# Mutations in a minibinder against a prolyl 4-hydroxylase domain protein

The target was a prolyl 4-hydroxylase alpha subunit domain-containing protein from the fungal group leotiomyceta, and the sequence used may represent a single domain. Its site consisted mostly of loops, with some strand and helix residues, and mixed charged side chains with aromatic and aliphatic ones.

Target sequence: MTTFTIPQDFLSGPGPQVQKSDVDFRYTELPEYEGRYATVLDNVFTKDECDTLVRAAEAQSNGTWEQAMINIGGGAQALMTDTRDCGRIIWDDTEVVERIWSRVKGLVPEIESLKGMARVTGNGPAMRGETWKMTRLNERMRFLKYGAGQYFKPHNDGCYVTPDGKEISFYTLHLYLNESTPTNKLQGGATTFHSYNMQRSLDVDPKVGRVLIFQHRDLLHSGADVTGGTKLTLRTDLMYGKVKK

Starting minibinder, 75 residues: MMTKEEFLEEIKELKKELKESEEDDEEIFNEAFNLQRKFSEENGINYDIPFEDDIPKTKASMLYWMEMFIDFLEE

In silico complex, binder last:
């Protein structure tokens, strides 16, 4: 079928000059989220690097984007378009995620080590006095494709716990792989944080090479409807391991 | 029709059963997950519904997921 091999030097360099914009919820329409973590990193990847990631992901699936499903318990999954309606490619690759991570890890030192952080880790780890330290990105990359009328309803993200229980994710990483252009203007498709009563919100707009990192817990968010064009994103998780005492 | 207090009592008991199980007891987790889903739907709760394709079927993953939901309701 279509073959494409990621170049050996892909993402091996430092990349463009990154602009970091921490979200201070106190000064937004969502002041109740004060202290919860979200940050926006612009220019982490070039357009060409984002295009290469999309091309590589499509090569993994022979160009097929599956209808995204949700878990319904017991490892089973179901199609529930009233909750999420988008195309998806899953690609597990340790080396590629390590290269992605190398561009990001030095930019978020404030979340490198977590102790007493119940809002992030849950009460158990905090009350047990555990320290959890950032280790890597989850090797599972979820590429999402939203066409006109497609969306993801408000939700909080779940965590990933490795089978051996030694690593847990606490933060989501979203990479936006495209943005509007004069000839293919993407309309809508923000990542939108919501108040619990759904009456107030904060949008993070798609921008090619932008990385959004935010905590899994207690940040209600959605993928807003795409009203024109196509939105392409990559999602993975920041993984943490417990420090031995 | 289950109250919040009744739900929390049930889910904590299921968590205890799973913790005490020698194996990754998927049946206990499925019961807890279905109970959470039904309770959330009946009460209009839009929180911690898994939208990912796979949750690892291990005791560690299932216990942590149950812990997260209990924490949410007790806040």
């Amino acid at each position: 079928m279509t073959t494409f091999t990621i170049p050996q030097d892909f993402l091996s360099g430092p990349g463009p000059q990154v602009q970091k914009s921490d979200v201070d919820f106190r000064y937004t329409e969502l002041p109740e989220y004060e202290g919860r973590y979200a940050t926006v990193l612009d220019n982490v990847f070039t357009k060409d690097e984002c295009d290469t990631l999309v091309r590589a992901a499509e090569a993994q699936s022979n160009g097929t984007w599956e209808q995204a499903m949700i878990n319904i318990g017991g490892g089973a999954q179901a199609l529930m378009t009233d909750t999420r309606d988008c195309g998806r490619i899953i690609w597990d690759d340790t080396e590629v995620v390590e290269r992605i991570w190398s561009r990001v890890k030095g930019l978020v030192p404030e979340i490198e080590s977590l102790k007493g952080m119940a809002r992030v880790t849950g009460n158990g780890p905090a009350m047990r006095g555990e320290t959890w330290k950032m280790t890597r990105l989850n090797e599972r990359m979820r590429f999402l494709k939203y066409g006109a009328g497609q969306y993801f309803k408000p939700h909080n993200d779940g965590c990933y716990v490795t089978p051996d229980g030694k690593e847990i994710s606490f933060y989501t990483l979203h990479l936006y792989l495209n943005e509007s252009t004069p000839t293919n203007k993407l309309q809508g498709g923000a990542t939108t944080f919501h108040s619990y009563n759904m009456q107030r919100s904060l949008d993070v707009d798609p921008k090619v090479g932008r990385v959004l990192i935010f905590q899994h817990r207690d940040l209600l968010h959605s993928g807003a409807d795409v009203t024109g064009g196509t939105k392409l994103t990559l999602r993975t998780d920041l993984m943490y391991g417990k420090v031995k005492k | 029709m289950m109250t919040k207090e009744e739900f929390l009592e049930e889910i904590k008991e299921l968590k205890k059963e799973l913790k005490e199980s020698e194996e990754d007891d998927e049946e206990i987790f499925n019961e807890a997950f279905n109970l959470q889903r039904k309770f959330s739907e009946e009460n209009g709760i839009n929180y911690d519904i898994p939208f990912e394709d796979d949750i690892p079927k291990t005791k560690a993953s299932m216990l942590y997921w149950m812990e997260m939901f209990i924490d949410f309701l007790e806040e």

All structures and outcomes described here were predicted by models, and none was checked by experiment. The starting design could not be placed on the target with confidence. Each mutant was made from the best design so far and compared with it, and all mutations were in the binder.

Mutant 1. Phe51 to Ala, in a loop, ranked lower than the starting design. The mutation cut an aromatic side chain down to a methyl group, but neither version had a reliable pose, so contacts could not explain the result.

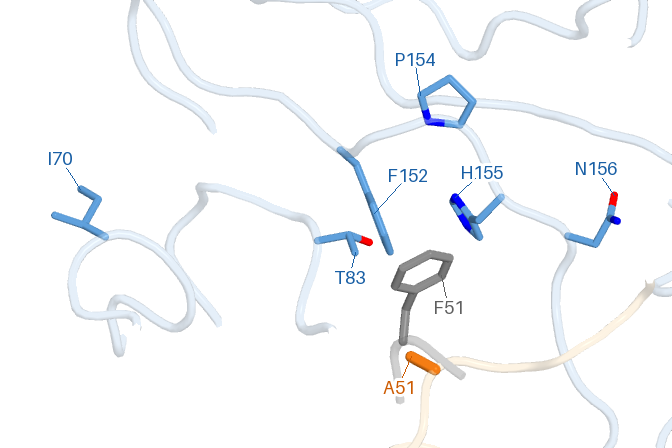
Phe51 to Ala with target Ile70, Phe152 and His155, showing the old side chain in gray, the new one in orange and target residues in blue. Here and below, any dashes link polar atoms that lie close in one sampled model; some don't hold up in repeat predictions, and the text doesn't count them.

Mutant 2. With Glu67 to Leu and Met68 to Glu in helix 3, predicted affinity fell. The pair moved a negative charge one place along the helix and put a hydrophobic residue where it had been. The binding mode remained uncertain.

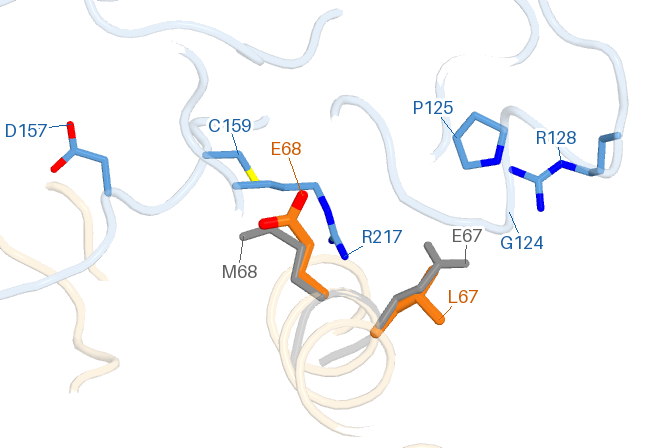
Glu67 to Leu and Met68 to Glu, with target Pro125, Arg128, Cys159 and Arg217.

Mutant 3. The loop mutations Tyr47 to Asn and Lys57 to Gln ranked worse. Neutral amides replaced an aromatic ring and a positive charge, and there was no dependable structure to show which change mattered.

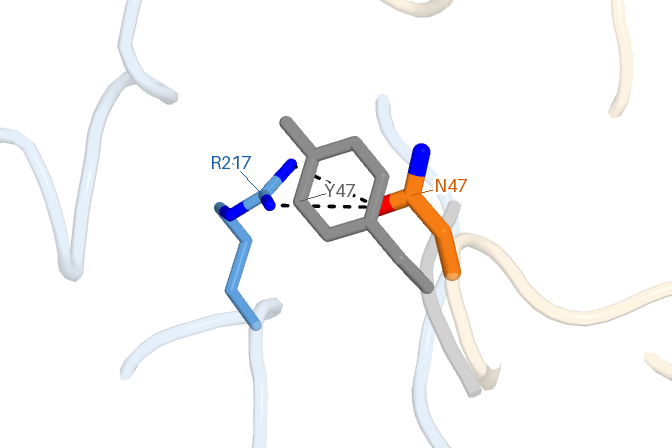
Tyr47 to Asn with target Arg217, the old binder overlaid on the new pose.

Mutant 4. Glu26 to Leu in helix 2, with Glu67 to Arg in helix 3, was expected to give a weaker binder. Making the surface less acidic in this way left the pose unresolved, and the starting design was retained.

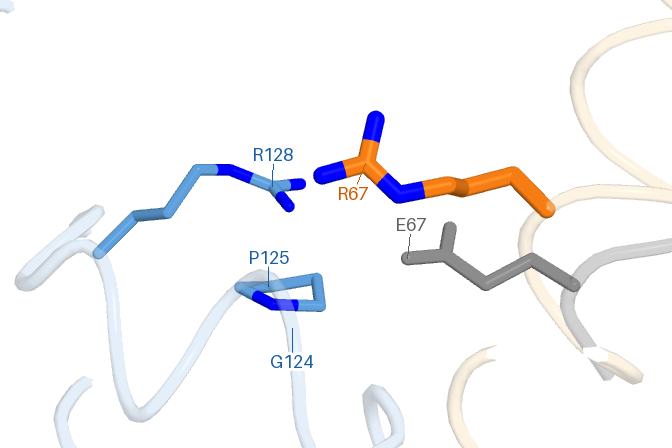
Glu67 to Arg with target Gly124, Pro125 and Arg128.

Mutant 5. Phe33 to Tyr, in helix 2, ranked far higher. The binder now had a credible pose, in which Tyr33 grazed target Asn71. Tyrosine adds only a hydroxyl, which may have suited the ring to this polar target loop, although so light a contact did not explain the size of the gain. This mutant became the best design so far.

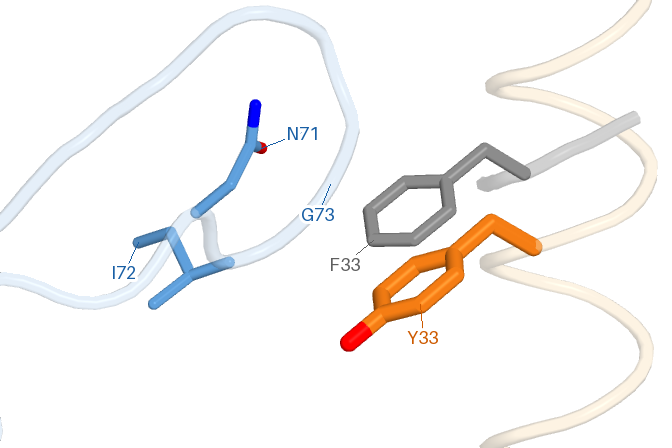
Phe33 to Tyr with target Asn71, Ile72 and Gly73.

Mutant 6. With the loop mutations Asp48 to Pro and Lys57 to Arg, predicted affinity rose. Pro48 kept the backbone-to-backbone hydrogen bond that Asp48 had made with target Asn156 and added packing against target His155. Lys57 had brushed target Asn71, whereas Arg57 had no lasting partner. Elsewhere, binder Tyr47 gained a hydrogen bond to target Asp218, and binder Met68 lost its packing on target Cys159. Proline restricts the backbone and may have held the loop in a favorable shape, but neither mutation was tested alone. Both were carried forward with Tyr33.

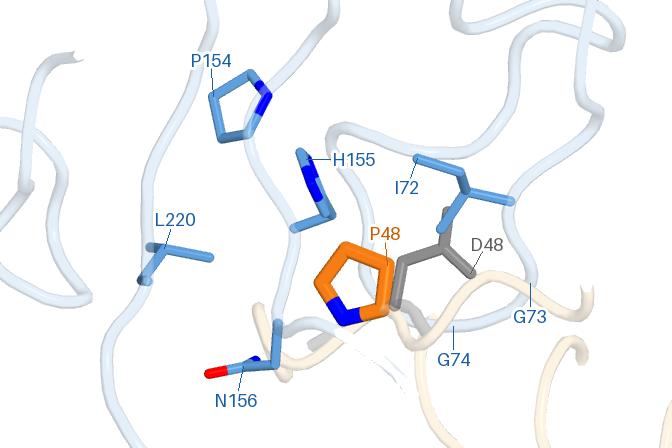
Asp48 to Pro with target Pro154, His155, Asn156 and Leu220.

Mutant 7. Ser61 to Ala, in helix 3, was predicted to destabilize the complex greatly. Ser61 had rested against target Val161, while Ala61 met target Pro163 in a different pose. The serine hydroxyl may have helped position the helix, though no hydrogen bond from it to the target was seen.

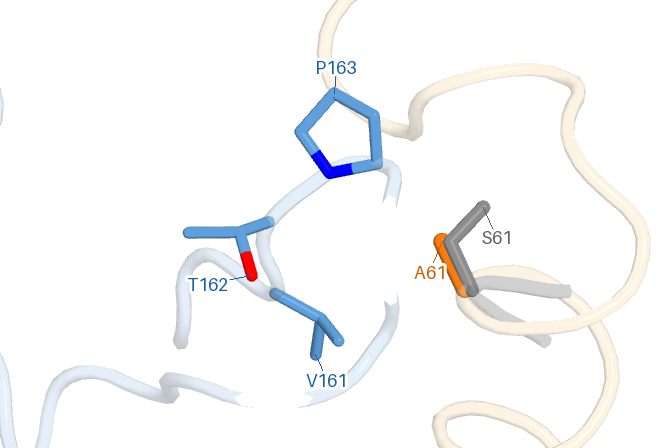
Ser61 to Ala with target Val161, Thr162 and Pro163, the old binder overlaid on the new pose.

Mutant 8. Trp65 to Tyr and Met68 to Leu, both in helix 3, ranked far worse. Trp65 had made no consistent contact, while Met68 had lain against target Arg217. After the change, the binder could no longer be placed reliably. Branched leucine may have fitted beside the arginine less well than flexible methionine, but this mutant could not separate the two mutations.

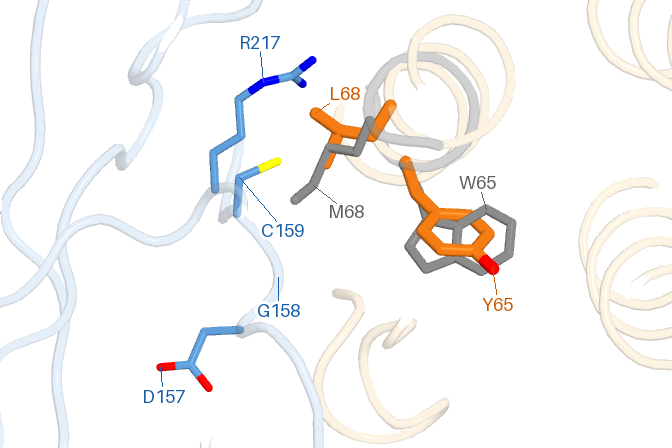
Trp65 to Tyr and Met68 to Leu, with target Asp157, Gly158, Cys159 and Arg217.

Mutant 9. On changing Glu41 to Met in helix 2, predicted affinity fell sharply. Neither residue engaged the target steadily, yet the pose shifted. Binder Tyr47 lost its packing against target Asn156 and Asp218, binder Pro48 lost its backbone hydrogen bond to Asn156, and binder Glu52 came near the like-charged target Asp157. The cost therefore appeared to be indirect, arising in the binder loop.

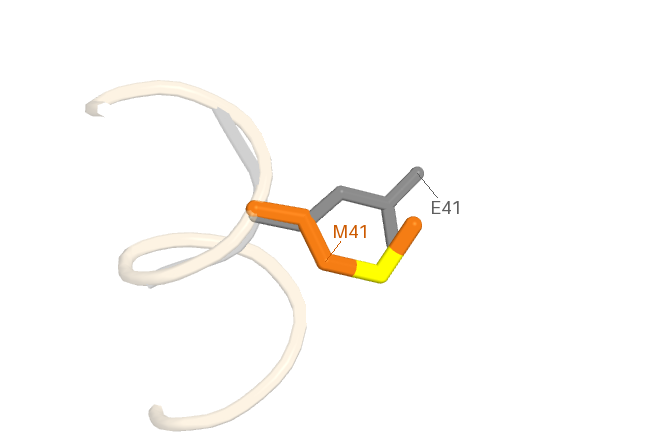
Glu41 to Met, the old binder overlaid on the new pose, with no target residue near enough to draw.

Mutant 10. Met66 to Leu, in helix 3, ranked lower. Neither side chain had a persistent target contact, but binder Ser61 no longer packed against target Val161. The altered side-chain shape may have changed how the helix sat within the binder.

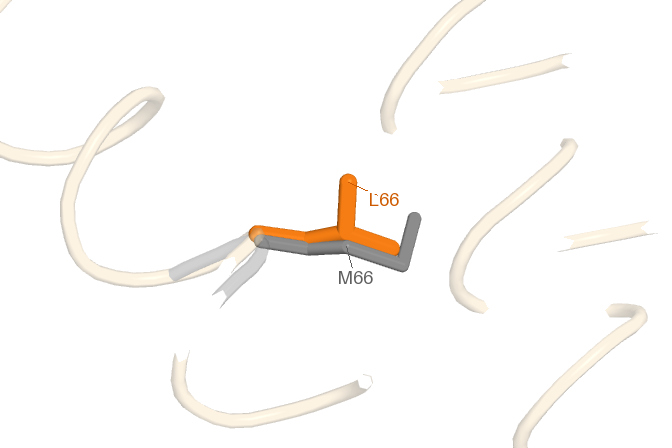
Met66 to Leu, with no target residue near enough to draw.

Mutant 11. Arg37 to Val in helix 2, with Trp65 to Tyr in helix 3, ranked about the same. Position 37 had no regular contact before or after. Tyr65, unlike the tryptophan, lightly touched target Ile72, and binder Tyr33 gained a hydrogen bond to that residue's backbone. Neither mutation was kept, but the tolerance of Tyr65 here pointed to Leu68 as the likelier problem in mutant 8.

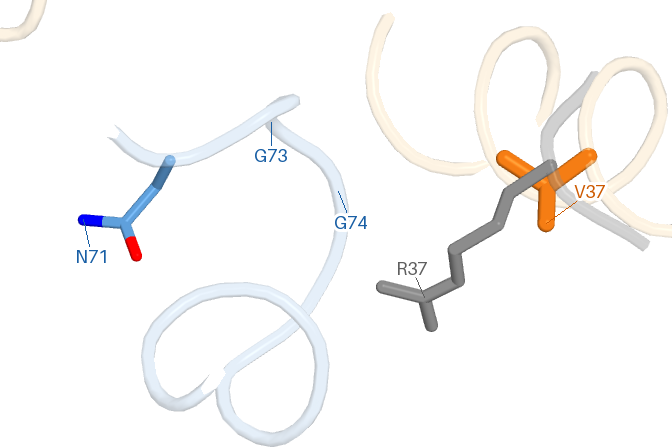
Arg37 to Val with target Asn71, Gly73 and Gly74.

Mutant 12. Together, Tyr64 to Ala and Trp65 to Tyr in helix 3 were predicted to destabilize the complex. Tyr64 had packed among target Cys159, Val161, Ile168, Phe170 and Arg217, with hydrogen bonds to Arg217 and the Thr121 backbone. In the new pose Ala64 reached only Val161, while Tyr65 packed on that valine and hydrogen-bonded to its backbone. These contacts probably could not replace a ring that had served both the hydrophobic and polar parts of the patch.

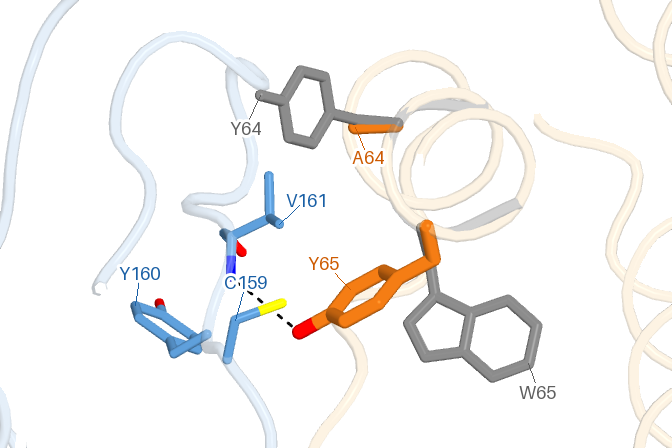
Tyr64 to Ala and Trp65 to Tyr with target Cys159, Tyr160 and Val161, the old binder overlaid on the new pose.

Mutant 13. The loop mutant Pro48 to Phe was expected to be a weaker binder. The backbone hydrogen bond to target Asn156 survived, but the side chain packed against target Thr83 instead of His155. Binder Tyr47 lost both its hydrogen bond and its packing with target Asp218, although binder Met68 regained target Cys159. The bulkier side chain or freer backbone may have displaced the neighboring tyrosine.

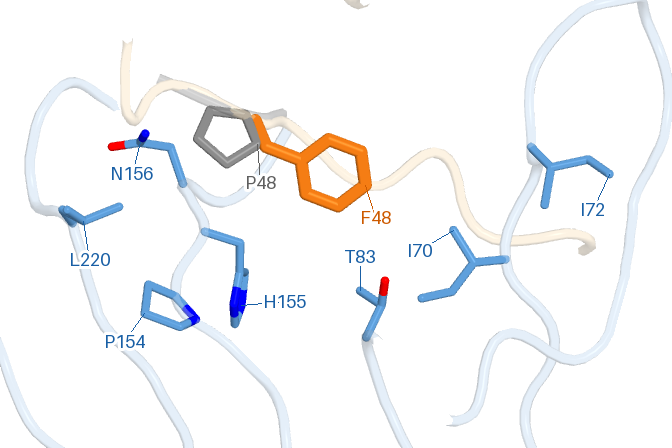
Pro48 to Phe with target Thr83, Pro154, His155 and Asn156.

Mutant 14. Glu5 to Lys and Glu20 to Lys, in helix 1, ranked far lower. Neither position held a target contact in either design, but the pose shifted and binder Tyr33 picked up packing on target Leu79. The contacts did not account for the loss. One possibility was that the charge reversals made the acidic binder less suited to an arginine-rich site.

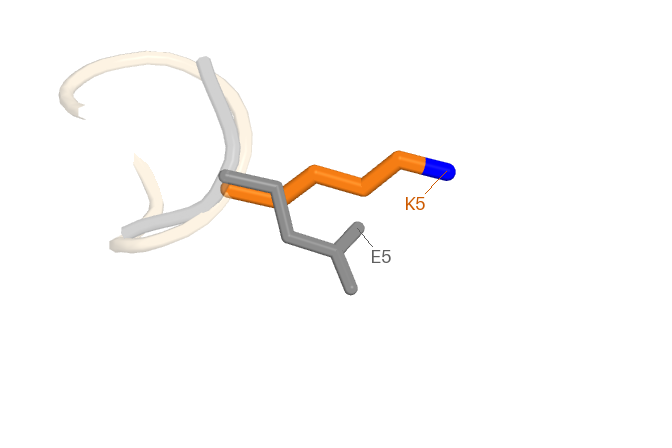
Glu5 to Lys, with no target residue near enough to draw.

Mutant 15. Arg37 to Val alone, in helix 2, left predicted affinity essentially unchanged. The arginine had lacked a stable partner, and the valine only skimmed target Leu79, so the position seemed peripheral. Read alongside mutant 11, this suggested that Trp65 to Tyr was also close to neutral. Arg37 was retained.

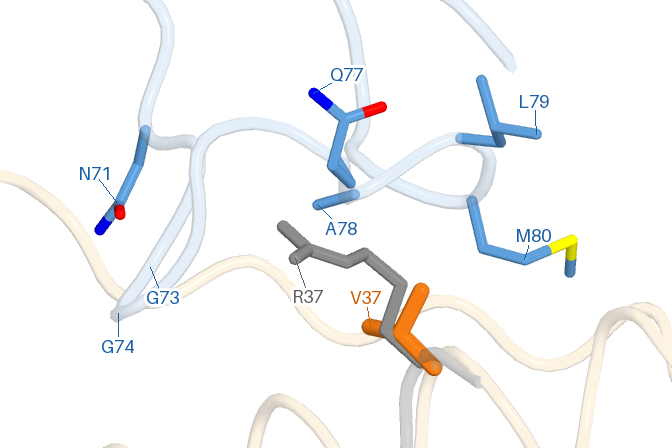
Arg37 to Val with target Asn71, Gln77, Leu79 and Met80.

Mutant 16. Ser61 to Ala combined with Trp65 to Tyr, in helix 3, ranked worse. As in mutant 7, the pose changed and position 61 traded target Val161 for Pro163. Where Trp65 had been unengaged, Tyr65 packed on Val161 and hydrogen-bonded to the target backbone at Cys159 and Val161. This may explain why the loss was smaller than with Ala61 alone.

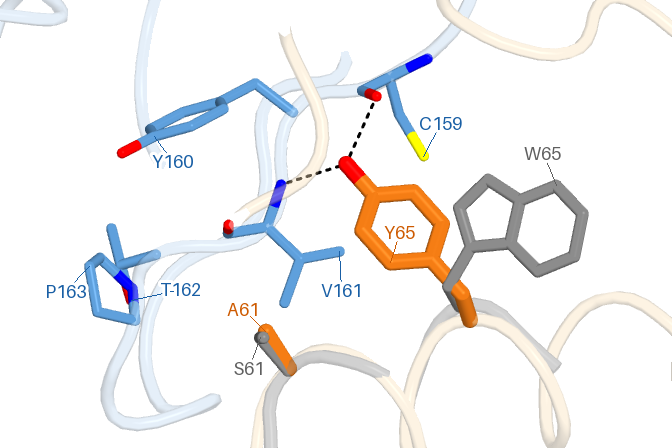
Ser61 to Ala and Trp65 to Tyr with target Cys159, Val161 and Pro163, the old binder overlaid on the new pose.

The best design overall was mutant 6, carrying Phe33 to Tyr, Asp48 to Pro and Lys57 to Arg. It ranked far higher than the starting design, and its interface was predicted with confidence.

Final sequence: MMTKEEFLEEIKELKKELKESEEDDEEIFNEAYNLQRKFSEENGINYPIPFEDDIPRTKASMLYWMEMFIDFLEE

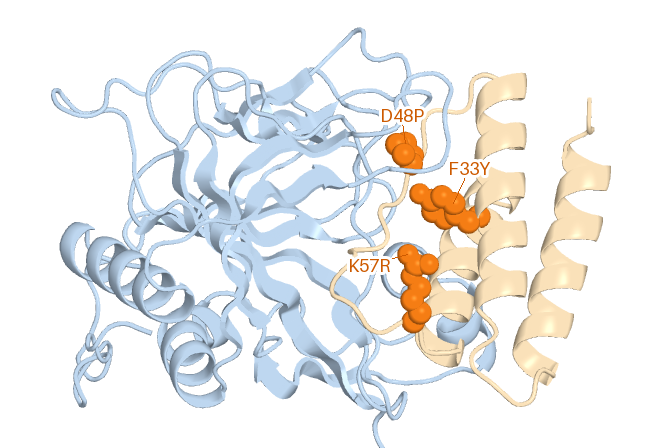
The final complex, with the target in pale blue, the binder in pale orange and side chains that differ from the start as orange spheres.

The predictions favored tyrosines that could both pack and hydrogen-bond. In the final model, binder Tyr33 bonded to the backbone of target Asn71 and lay against Gly73, Tyr47 engaged target Asp218, and Tyr64 occupied the patch around target Val161, Phe170 and Arg217. Alongside Tyr64, the preferred helix 3 had a small polar serine at 61 and methionines at 66 and 68.

In the binder loop, the favored design set Pro48 against target His155 and Pro50 against target Ile70, Phe152 and His155. Acidic binder residues formed salt bridges with target arginines: Glu52 with Arg84, Asp53 with Arg88, Asp54 with Arg140 and Arg142, and, from helix 3, Asp71 with Arg217. Pro50 and these acids were never mutated, so their roles rested on the modelled structure alone.

Positions 37 and 65 appeared to tolerate the substitutions tried. The predictions disfavored phenylalanine at 48, alanine at 61, leucine at 66, and the combinations that removed Tyr64 or Met68. They also favored keeping Glu41 and the pair Glu5 and Glu20, even though these made no steady contact with the target.